Student: The target is a HyaD/HybD family hydrogenase maturation endopeptidase from Chloroflexota, and the starting design is an 89-residue minibinder.

Target sequence: MTAKTKTLILGVGNLLLSDEGVGVRVIEQLQKGYALPDEVHILDGGTMGLDLLYHLEGVRRLLIIDAVETGKEPGTLIRMTGDEVPAFLSLKISPHQIGIPDMLFAAKLKDLYPDEVVLLGVQPGLIETGLNLSPPVAARVEPLIAQAVKELERWGLQVKKKQ

Starting design: MTREELKKKIKEEIKELVENIKDNKEKLKYMYELVKAQGEAGLSIPEIREEFFELLDELFEENPQYTEKEQKPHRTIFKLALFDWKHAQ

The two are predicted to dock like this:
């Protein structure tokens, strides 16, 4: 067990499906632009669902960044925490959300569910083949990075911009 | 035991599991043994997935009192059981 209090930042989505890739784009920018403590790990969760269980061993804090269907205007931000995150992600609008809820449910059965789970979501406006975020979602990339940094600081981790 | 005899037995066991086992960890253990029986009988991972989901679908079609919310834990637990079998190979 990595008893060394690990923090995992998980960006979710498909970069080839416009707004569905926003979670991955945020973690790419975070990794590129910030110096993170050694205990913080960033993972692109675009791979298949249950294999993510291997990455939860020893993880105490999980930050998920994802496009989330809320029924609201494109670009709307949401923050959800705790044991309710899997149920919230089970809302049936994005194909990749089904994999993460299954993984989190499985984590509870395997006693791998982290002590702290935070979801940072943004309502997508465009999910189709394409490499570009829609304008309202693109405008949220910097706010999502800022919020992710804030969550890390709330956990007592020091995060500094590179350069 | 033939593959058809195994399939019929698995269907009976799935019905028992859904109706009578309420603890999800116990359900996982039970489903894992069913998946293991299919694998030891020679079914590949894709074949187990297809056949087991077919049997779950049949069960819930025969029992429409189960809502989608009530069905979902059983399907997710099967996915985990299959995952465990795959990685025990």
């Amino acid at each position: 067990m990595t008893a060394k209090t690990k923090t995992l930042i998980l960006g979710v989505g498909n970069l080839l499906l416009s707004d569905e890739g926003v979670g991955v784009r945020v973690i790419e920018q975070l990794q590129k632009g910030y110096a993170l403590p050694d205990e913080v790990h960033i993972l692109d969760g675009g791979t298949m669902g249950l294999d993510l269980l291997y990455h939860l061993e020893g993880v105490r804090r999980l930050l998920i960044i994802d496009a989330v269907e809320t029924g609201k205007e494109p670009g709307t931000l949401i923050r959800m925490t705790g044991d309710e995150v899997p149920a919230f992600l089970s809302l049936k609008i994005s194909p990749h959300q089904i994999g993460i809820p299954d993984m989190l449910f499985a984590a509870k059965l395997k006693d791998l569910y982290p002590d702290e789970v935070v979801l940072l979501g943004v309502q997508p406006g465009l999910i189709e083949t394409g490499l570009n975020l829609s304008p309202p979602v693109a405008a949220r990339v910097e706010p999502l990075i800022a919020q992710a940094v804030k969550e890390l600081e709330r956990w007592g981790l020091q995060v500094k911009k590179k350069q | 035991m033939t593959r058809e005899e195994l399939k019929k037995k698995i269907k009976e066991e799935i019905k028992e599991l859904v109706e009578n086992i309420k603890d999800n960890k116990e359900k996982l253990k039970y489903m894992y043994e069913l998946v293991k029986a299919q694998g030891e009988a020679g079914l590949s991972i894709p074949e187990i997935r297809e056949e087991f989901f077919e049997l779950l679908d049949e069960l819930f079609e025969e029992n429409p009192q189960y809502t989608e919310k009530e069905q979902k834990p059983h399907r997710t637990i099967f996915k985990l059981a299959l995952f465990d079998w795959k990685h025990a190979q």

How does the binder sit on the target?

Tutor: It rests mostly on its fourth helix. From that helix, T76 hydrogen-bonds to target D102, and both T76 and I77 lie against target F105. Binder L80 meets target A106, L109 and K110, while binder F83 covers target L50, D51, L53 and Y54. Binder H87 also touches that tyrosine and hydrogen-bonds to it. Salt bridges join binder K79 to target D102 and binder D84 to target K110. From the binder's second helix, K25 reaches across target L109 to pair with target D111.

All structures here, and all verdicts on whether binding rises, falls or holds, are computed rather than measured.

Student: With that design as the baseline, what does the binder mutation I77K do?

Tutor: It is expected to reduce affinity sharply. Isoleucine rests on the ring of target F105, whereas the lysine variant cannot be placed on the target with any confidence. A charged group is probably a poor partner for that nonpolar surface.

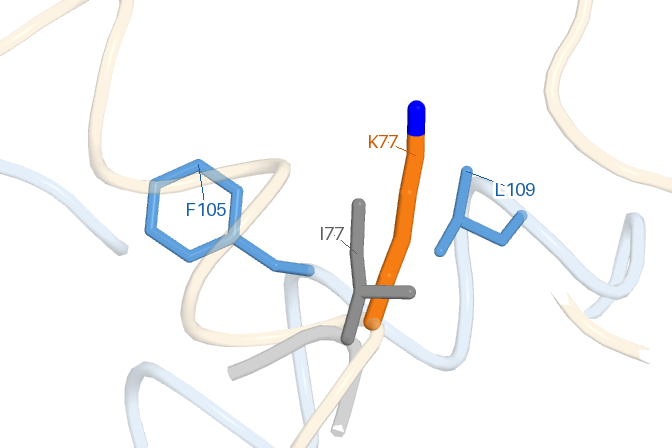
Binder mutation I77K near target F105 and L109, with the old side chain gray, the new one orange and target residues blue. Each close-up shows one of several predicted models, with close polar atoms joined by dashes; only those that persist from model to model count as bonds in the text.

Student: What about K25L, on the second helix?

Tutor: Here too, affinity is expected to be greatly reduced. Lysine offers a hydrocarbon stem to target L109 and a positive tip to target D111. Leucine can imitate the stem alone, so the missing salt bridge is a plausible cause, though there is no reliable pose in which to check.

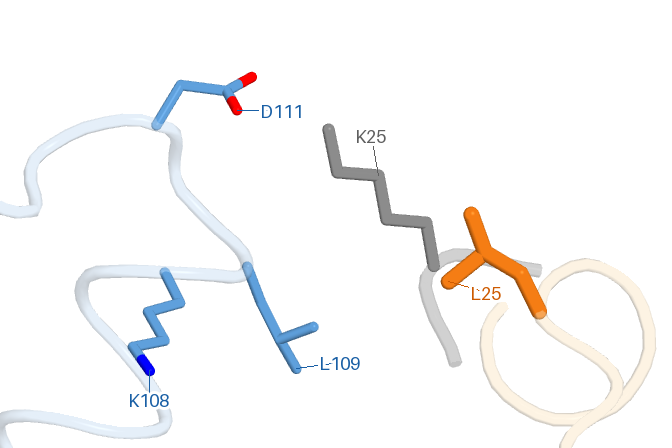
K25L beside target K108, L109 and D111, with the variant overlaid on the baseline's pose.

Student: How does T76F, on the fourth helix, fare?

Tutor: It is expected to reduce affinity. Phenylalanine touches target D102 and A106, but gives up threonine's hydrogen bond to D102 and its contact with target F105. Binder I77 loses touch with F105 as well, which suggests that the large ring disturbs the fit around it.

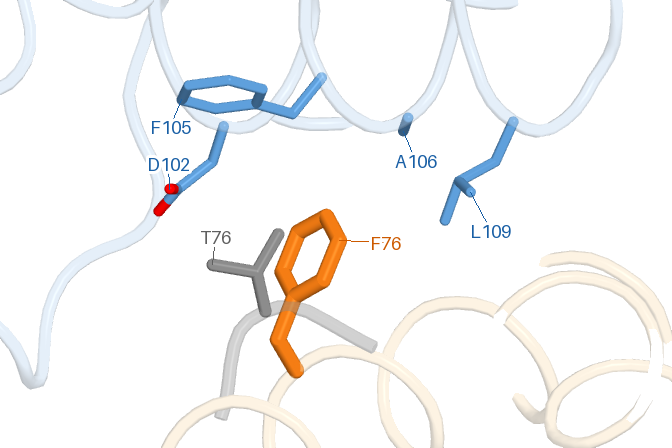
T76F with target D102, F105, A106 and L109.

Student: And F83L, farther along that helix?

Tutor: Predicted affinity is about the same, so the baseline stands. The smaller leucine keeps target L50 and Y54 but no longer reaches D51 or L53, and binder H87 loses its hydrogen bond to Y54. Partial nonpolar coverage of this patch seems to be enough.

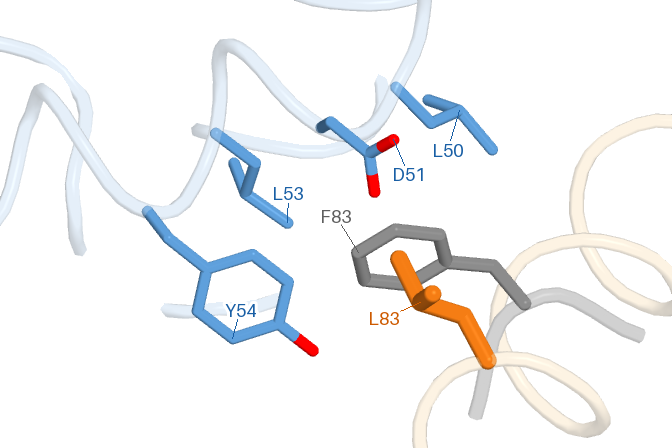
F83L with target L50, D51, L53 and Y54.

Student: What happens with K79I?

Tutor: This mutation is expected to enhance affinity, and the variant becomes the baseline. The salt bridge to target D102 gives way to packing against target L50 and I98. Elsewhere, binder N24 meets target L109, and binder K72 hydrogen-bonds to the target backbone at S94 and Q97. With those nonpolar side chains near position 79, an uncharged residue may simply suit it better. A salt bridge does not always repay the cost of taking its charges out of water.

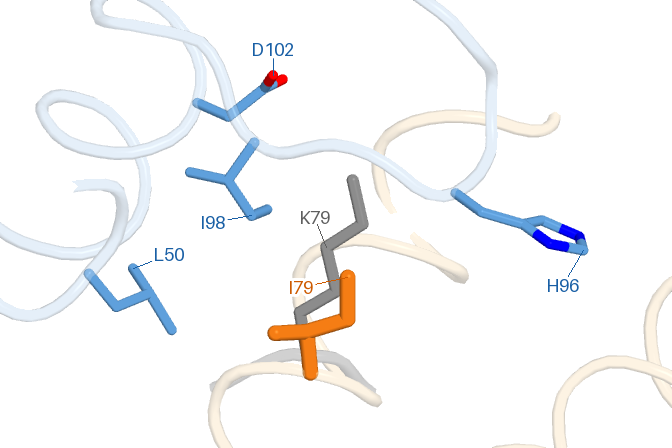
K79I among target L50, H96, I98 and D102.

Student: One helical turn earlier, what does R75Y do?

Tutor: It is also expected to enhance affinity, and it joins K79I in the baseline. Arginine touches only target P95, while tyrosine lies against both P95 and H96 in that loop. Aromatic rings often pack well on proline and histidine, which may account for the gain. Binder K72 now contacts target P95, moving a backbone hydrogen bond there from S94, and binder N24 picks up target F105.

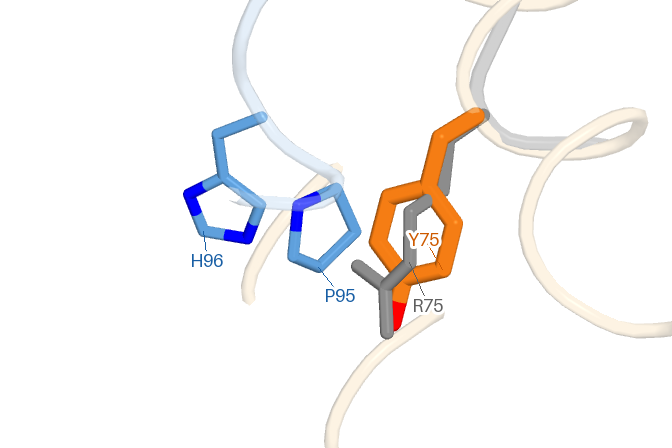
R75Y beside target P95 and H96.

Student: How about L80F?

Tutor: A large reduction in affinity is expected. In the baseline, leucine sits among target L50, A106, L109 and K110. Phenylalanine keeps L50 and A106 but trades the others for target L53 and M103. Both side chains are hydrophobic, so the trouble is more likely one of size and shape.

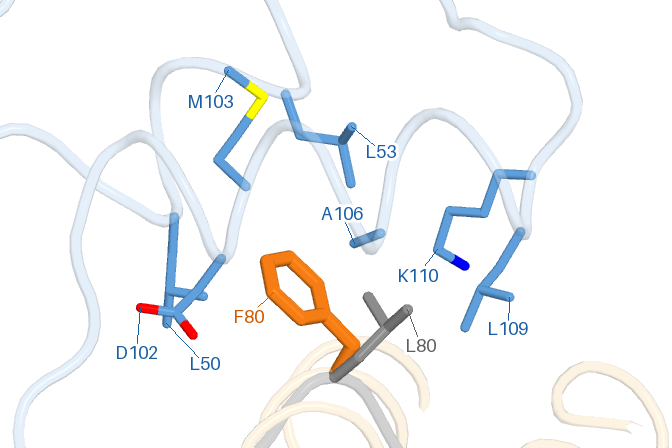
L80F among target L50, L53, D102, M103, A106, L109 and K110.

Student: Back on the second helix, what comes of K25W?

Tutor: It is expected to reduce affinity severely. Tryptophan spreads over target F105, K108 and L109, but the salt bridge to target D111 is gone. The surroundings shift too: binder K29 and Y32 reach target L109, while binder N24 loses its packing and binder K72 its hydrogen bond to target P95. Together with K25L, this suggests that nonpolar contact cannot replace the lysine's charge.

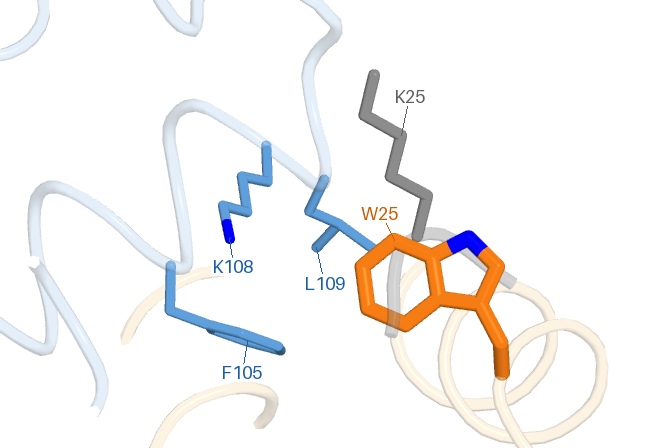
K25W near target F105, K108 and L109, with the baseline binder overlaid on the variant's pose.

Student: What does D84L do?

Tutor: It is expected to leave affinity roughly unchanged, and the baseline keeps aspartate. The salt bridge with target K110 is replaced by packing against the same lysine. Contact with its long hydrocarbon stem may make up for the lost charge pair.

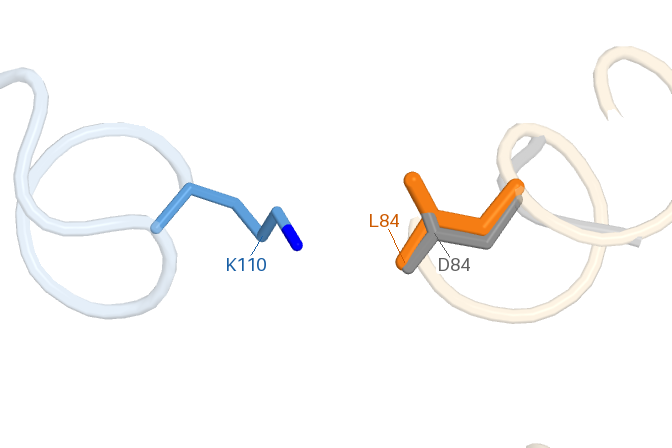
D84L beside target K110.

Student: And Y75M?

Tutor: Little change in affinity is predicted, so tyrosine stays. Methionine holds on to target P95 but not H96. Meanwhile binder P73 gains target F105, binder T76 gains target I98, and binder K72 recovers its bond to target S94, although binder N24 leaves target L109. An uncharged side chain that covers the proline appears sufficient, with or without a ring.

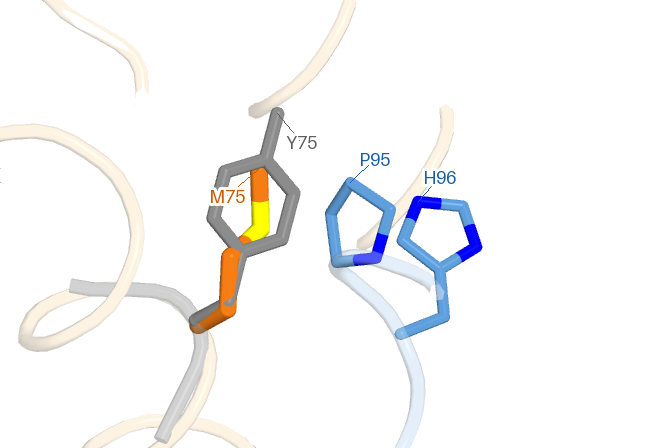
Y75M beside target P95 and H96.

Student: What is the verdict on L80E?

Tutor: It is expected to reduce affinity greatly. Glutamate forms a salt bridge with target K110 and still touches A106, but leucine's contacts with target L50 and L109 disappear, as does binder N24's contact with L109. The new charge pair probably cannot pay for putting a carboxylate in a largely nonpolar site.

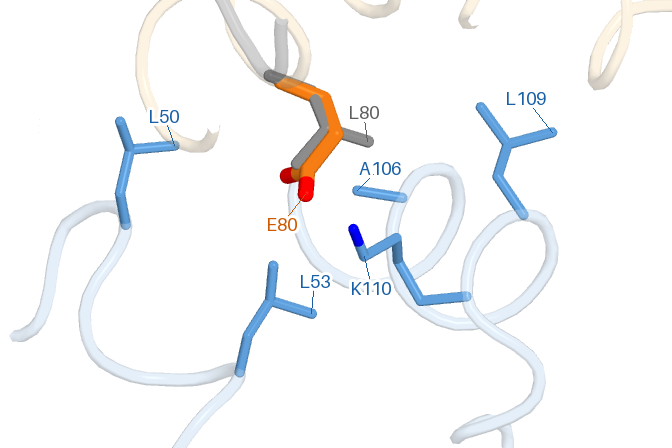
L80E among target L50, L53, A106, L109 and K110.

Student: How does L28W, on the second helix, compare with the baseline?

Tutor: The two have similar predicted affinity, and the mutation is not carried forward. Leucine only grazes target L109 and K110, whereas tryptophan settles against both. Binder P73 gains target F105, but binder N24 loses target L109, so the changes may offset one another.

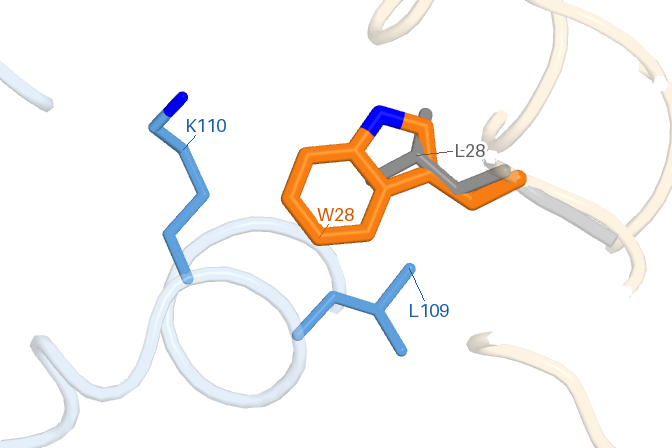
L28W next to target L109 and K110.

Student: What about H87P, near the binder's C-terminus?

Tutor: Affinity is expected to hold about steady, and histidine stays. Proline makes no lasting contact, so the hydrogen bond and packing with target Y54 are lost, while binder P73 and T76 gain target F105 and I98, respectively. The histidine seems dispensable, and proline, usually a helix breaker, may be tolerated because so little of the chain follows it.

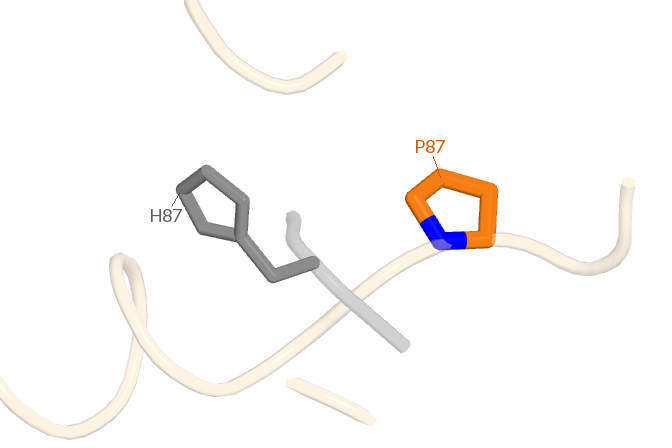
H87P with the baseline binder overlaid on the variant's pose and no target residue near enough to draw.

Student: What does I79V do?

Tutor: It makes no real difference to predicted affinity, so the baseline is unchanged. Isoleucine's contact in the current baseline is target I98, and valine reaches it too. The extra carbon apparently adds little.

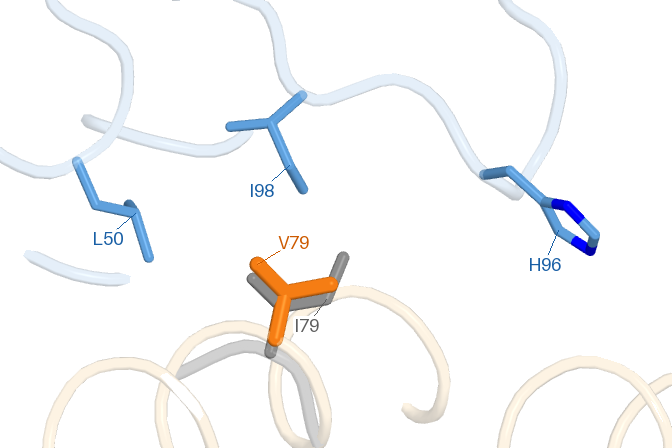
I79V with target L50, H96 and I98.

Student: And I79Q, at the same position?

Tutor: That is expected to enhance affinity, and it enters the baseline alongside R75Y. Glutamine still lies against target I98 and adds a hydrogen bond to the backbone of target H96. Binder P73 and T76 also gain target F105 and I98, but those contacts appear in neutral variants as well, making the hydrogen bond the likelier cause. Loops often leave backbone groups free to pair with a neutral amide.

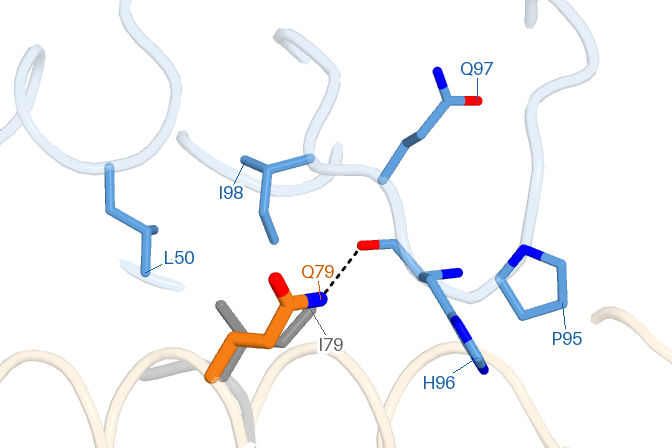
I79Q with target L50, P95, H96, Q97 and I98.

Student: From there, how does Q79F fare?

Tutor: Reduced affinity is expected, so glutamine remains. The ring touches target H96, Q97 and I98 but cannot make the backbone hydrogen bond, and binder P73 and T76 lose the contacts they had just gained. Bulk against this loop seems to be worth less than a well-placed polar group.

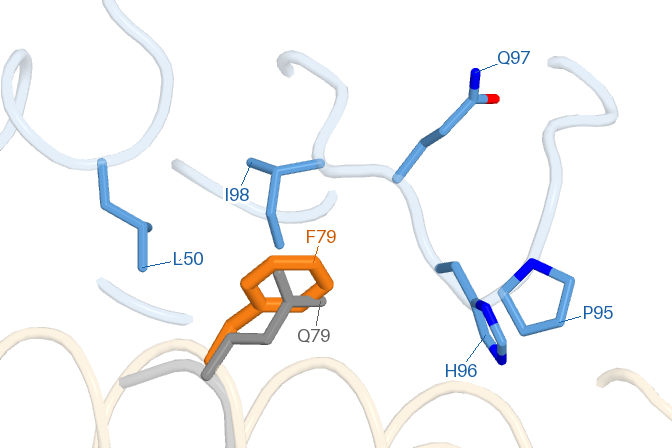
Q79F with target L50, P95, H96, Q97 and I98.

Student: What happens with I77M?

Tutor: It is expected to preserve affinity, and the baseline keeps isoleucine. Either side chain lies against target F105 and L109. Nearby, binder L28 takes over from binder N24 in touching target L109, and binder L80 loses target L50. Set beside I77K, this suggests that nonpolar character matters more here than exact shape.

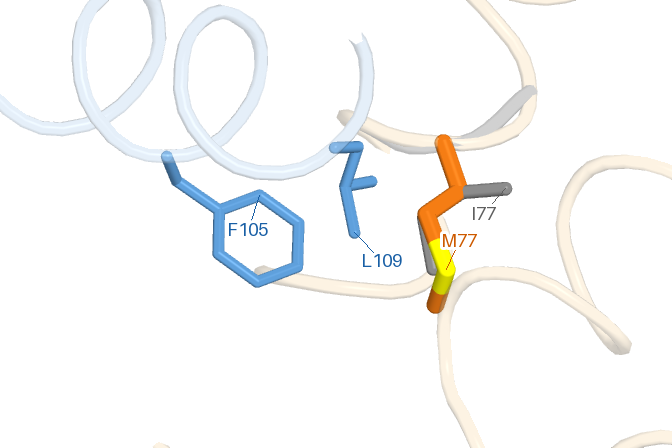
I77M against target F105 and L109.

Student: And D84V?

Tutor: This variant is expected to reduce affinity drastically. Aspartate's salt bridge to target K110 is no longer possible, and no trustworthy pose emerges. The contacts alone don't explain it, since D84L gives up the same bridge harmlessly. Valine branches close to the backbone, so it may suit this stretch of helix poorly, or it may be too short to pack as leucine does.

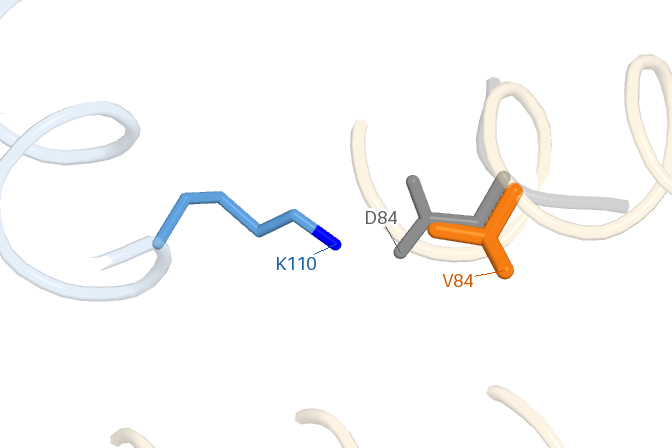
D84V near target K110, with the variant overlaid on the baseline's pose.

Student: Which design comes out best overall?

Tutor: The one carrying R75Y and K79Q relative to the start. It is expected to have greatly enhanced affinity, and its interface is modelled with confidence.

Final design: MTREELKKKIKEEIKELVENIKDNKEKLKYMYELVKAQGEAGLSIPEIREEFFELLDELFEENPQYTEKEQKPHYTIFQLALFDWKHAQ

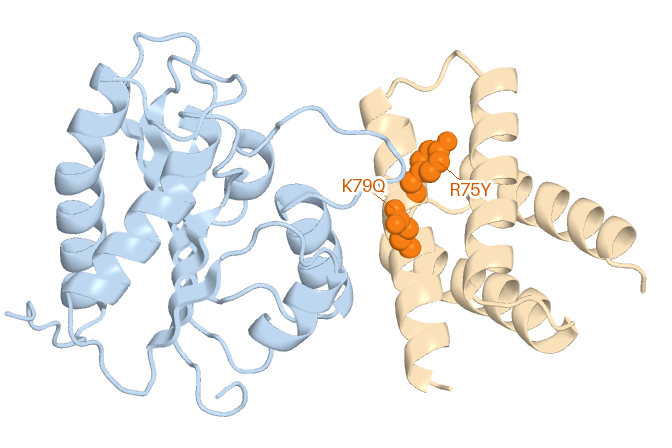
The whole final complex, with the target pale blue, the binder pale orange and the side chains that differ from the start as orange spheres.

Student: So what does this target want from a binder?

Tutor: The predictions favor a helix that lays well-fitted nonpolar side chains on the surface formed by target L50, F105, A106 and L109. That means leucine at binder position 80 and isoleucine or methionine at 77, with a small threonine at 76. On the neighboring helix, they favor lysine at 25 to pair with target D111.

The predicted gains come along the target loop from P95 to I98. Binder position 75 does well with tyrosine or methionine against the proline, and 79 does best with glutamine, which both packs and hydrogen-bonds to the backbone. Binder F53, D57 and K72 also engage this loop in the final model, though no variant tests them.

There is more freedom at binder positions 28, 83 and 87, where the mutations tried hardly move predicted affinity. Position 84 accepts aspartate or leucine opposite target K110. The predictions argue against lysine at binder position 77, glutamate at 80, phenylalanine in place of T76, Q79 or L80, a hydrophobic replacement for K25, and valine at 84.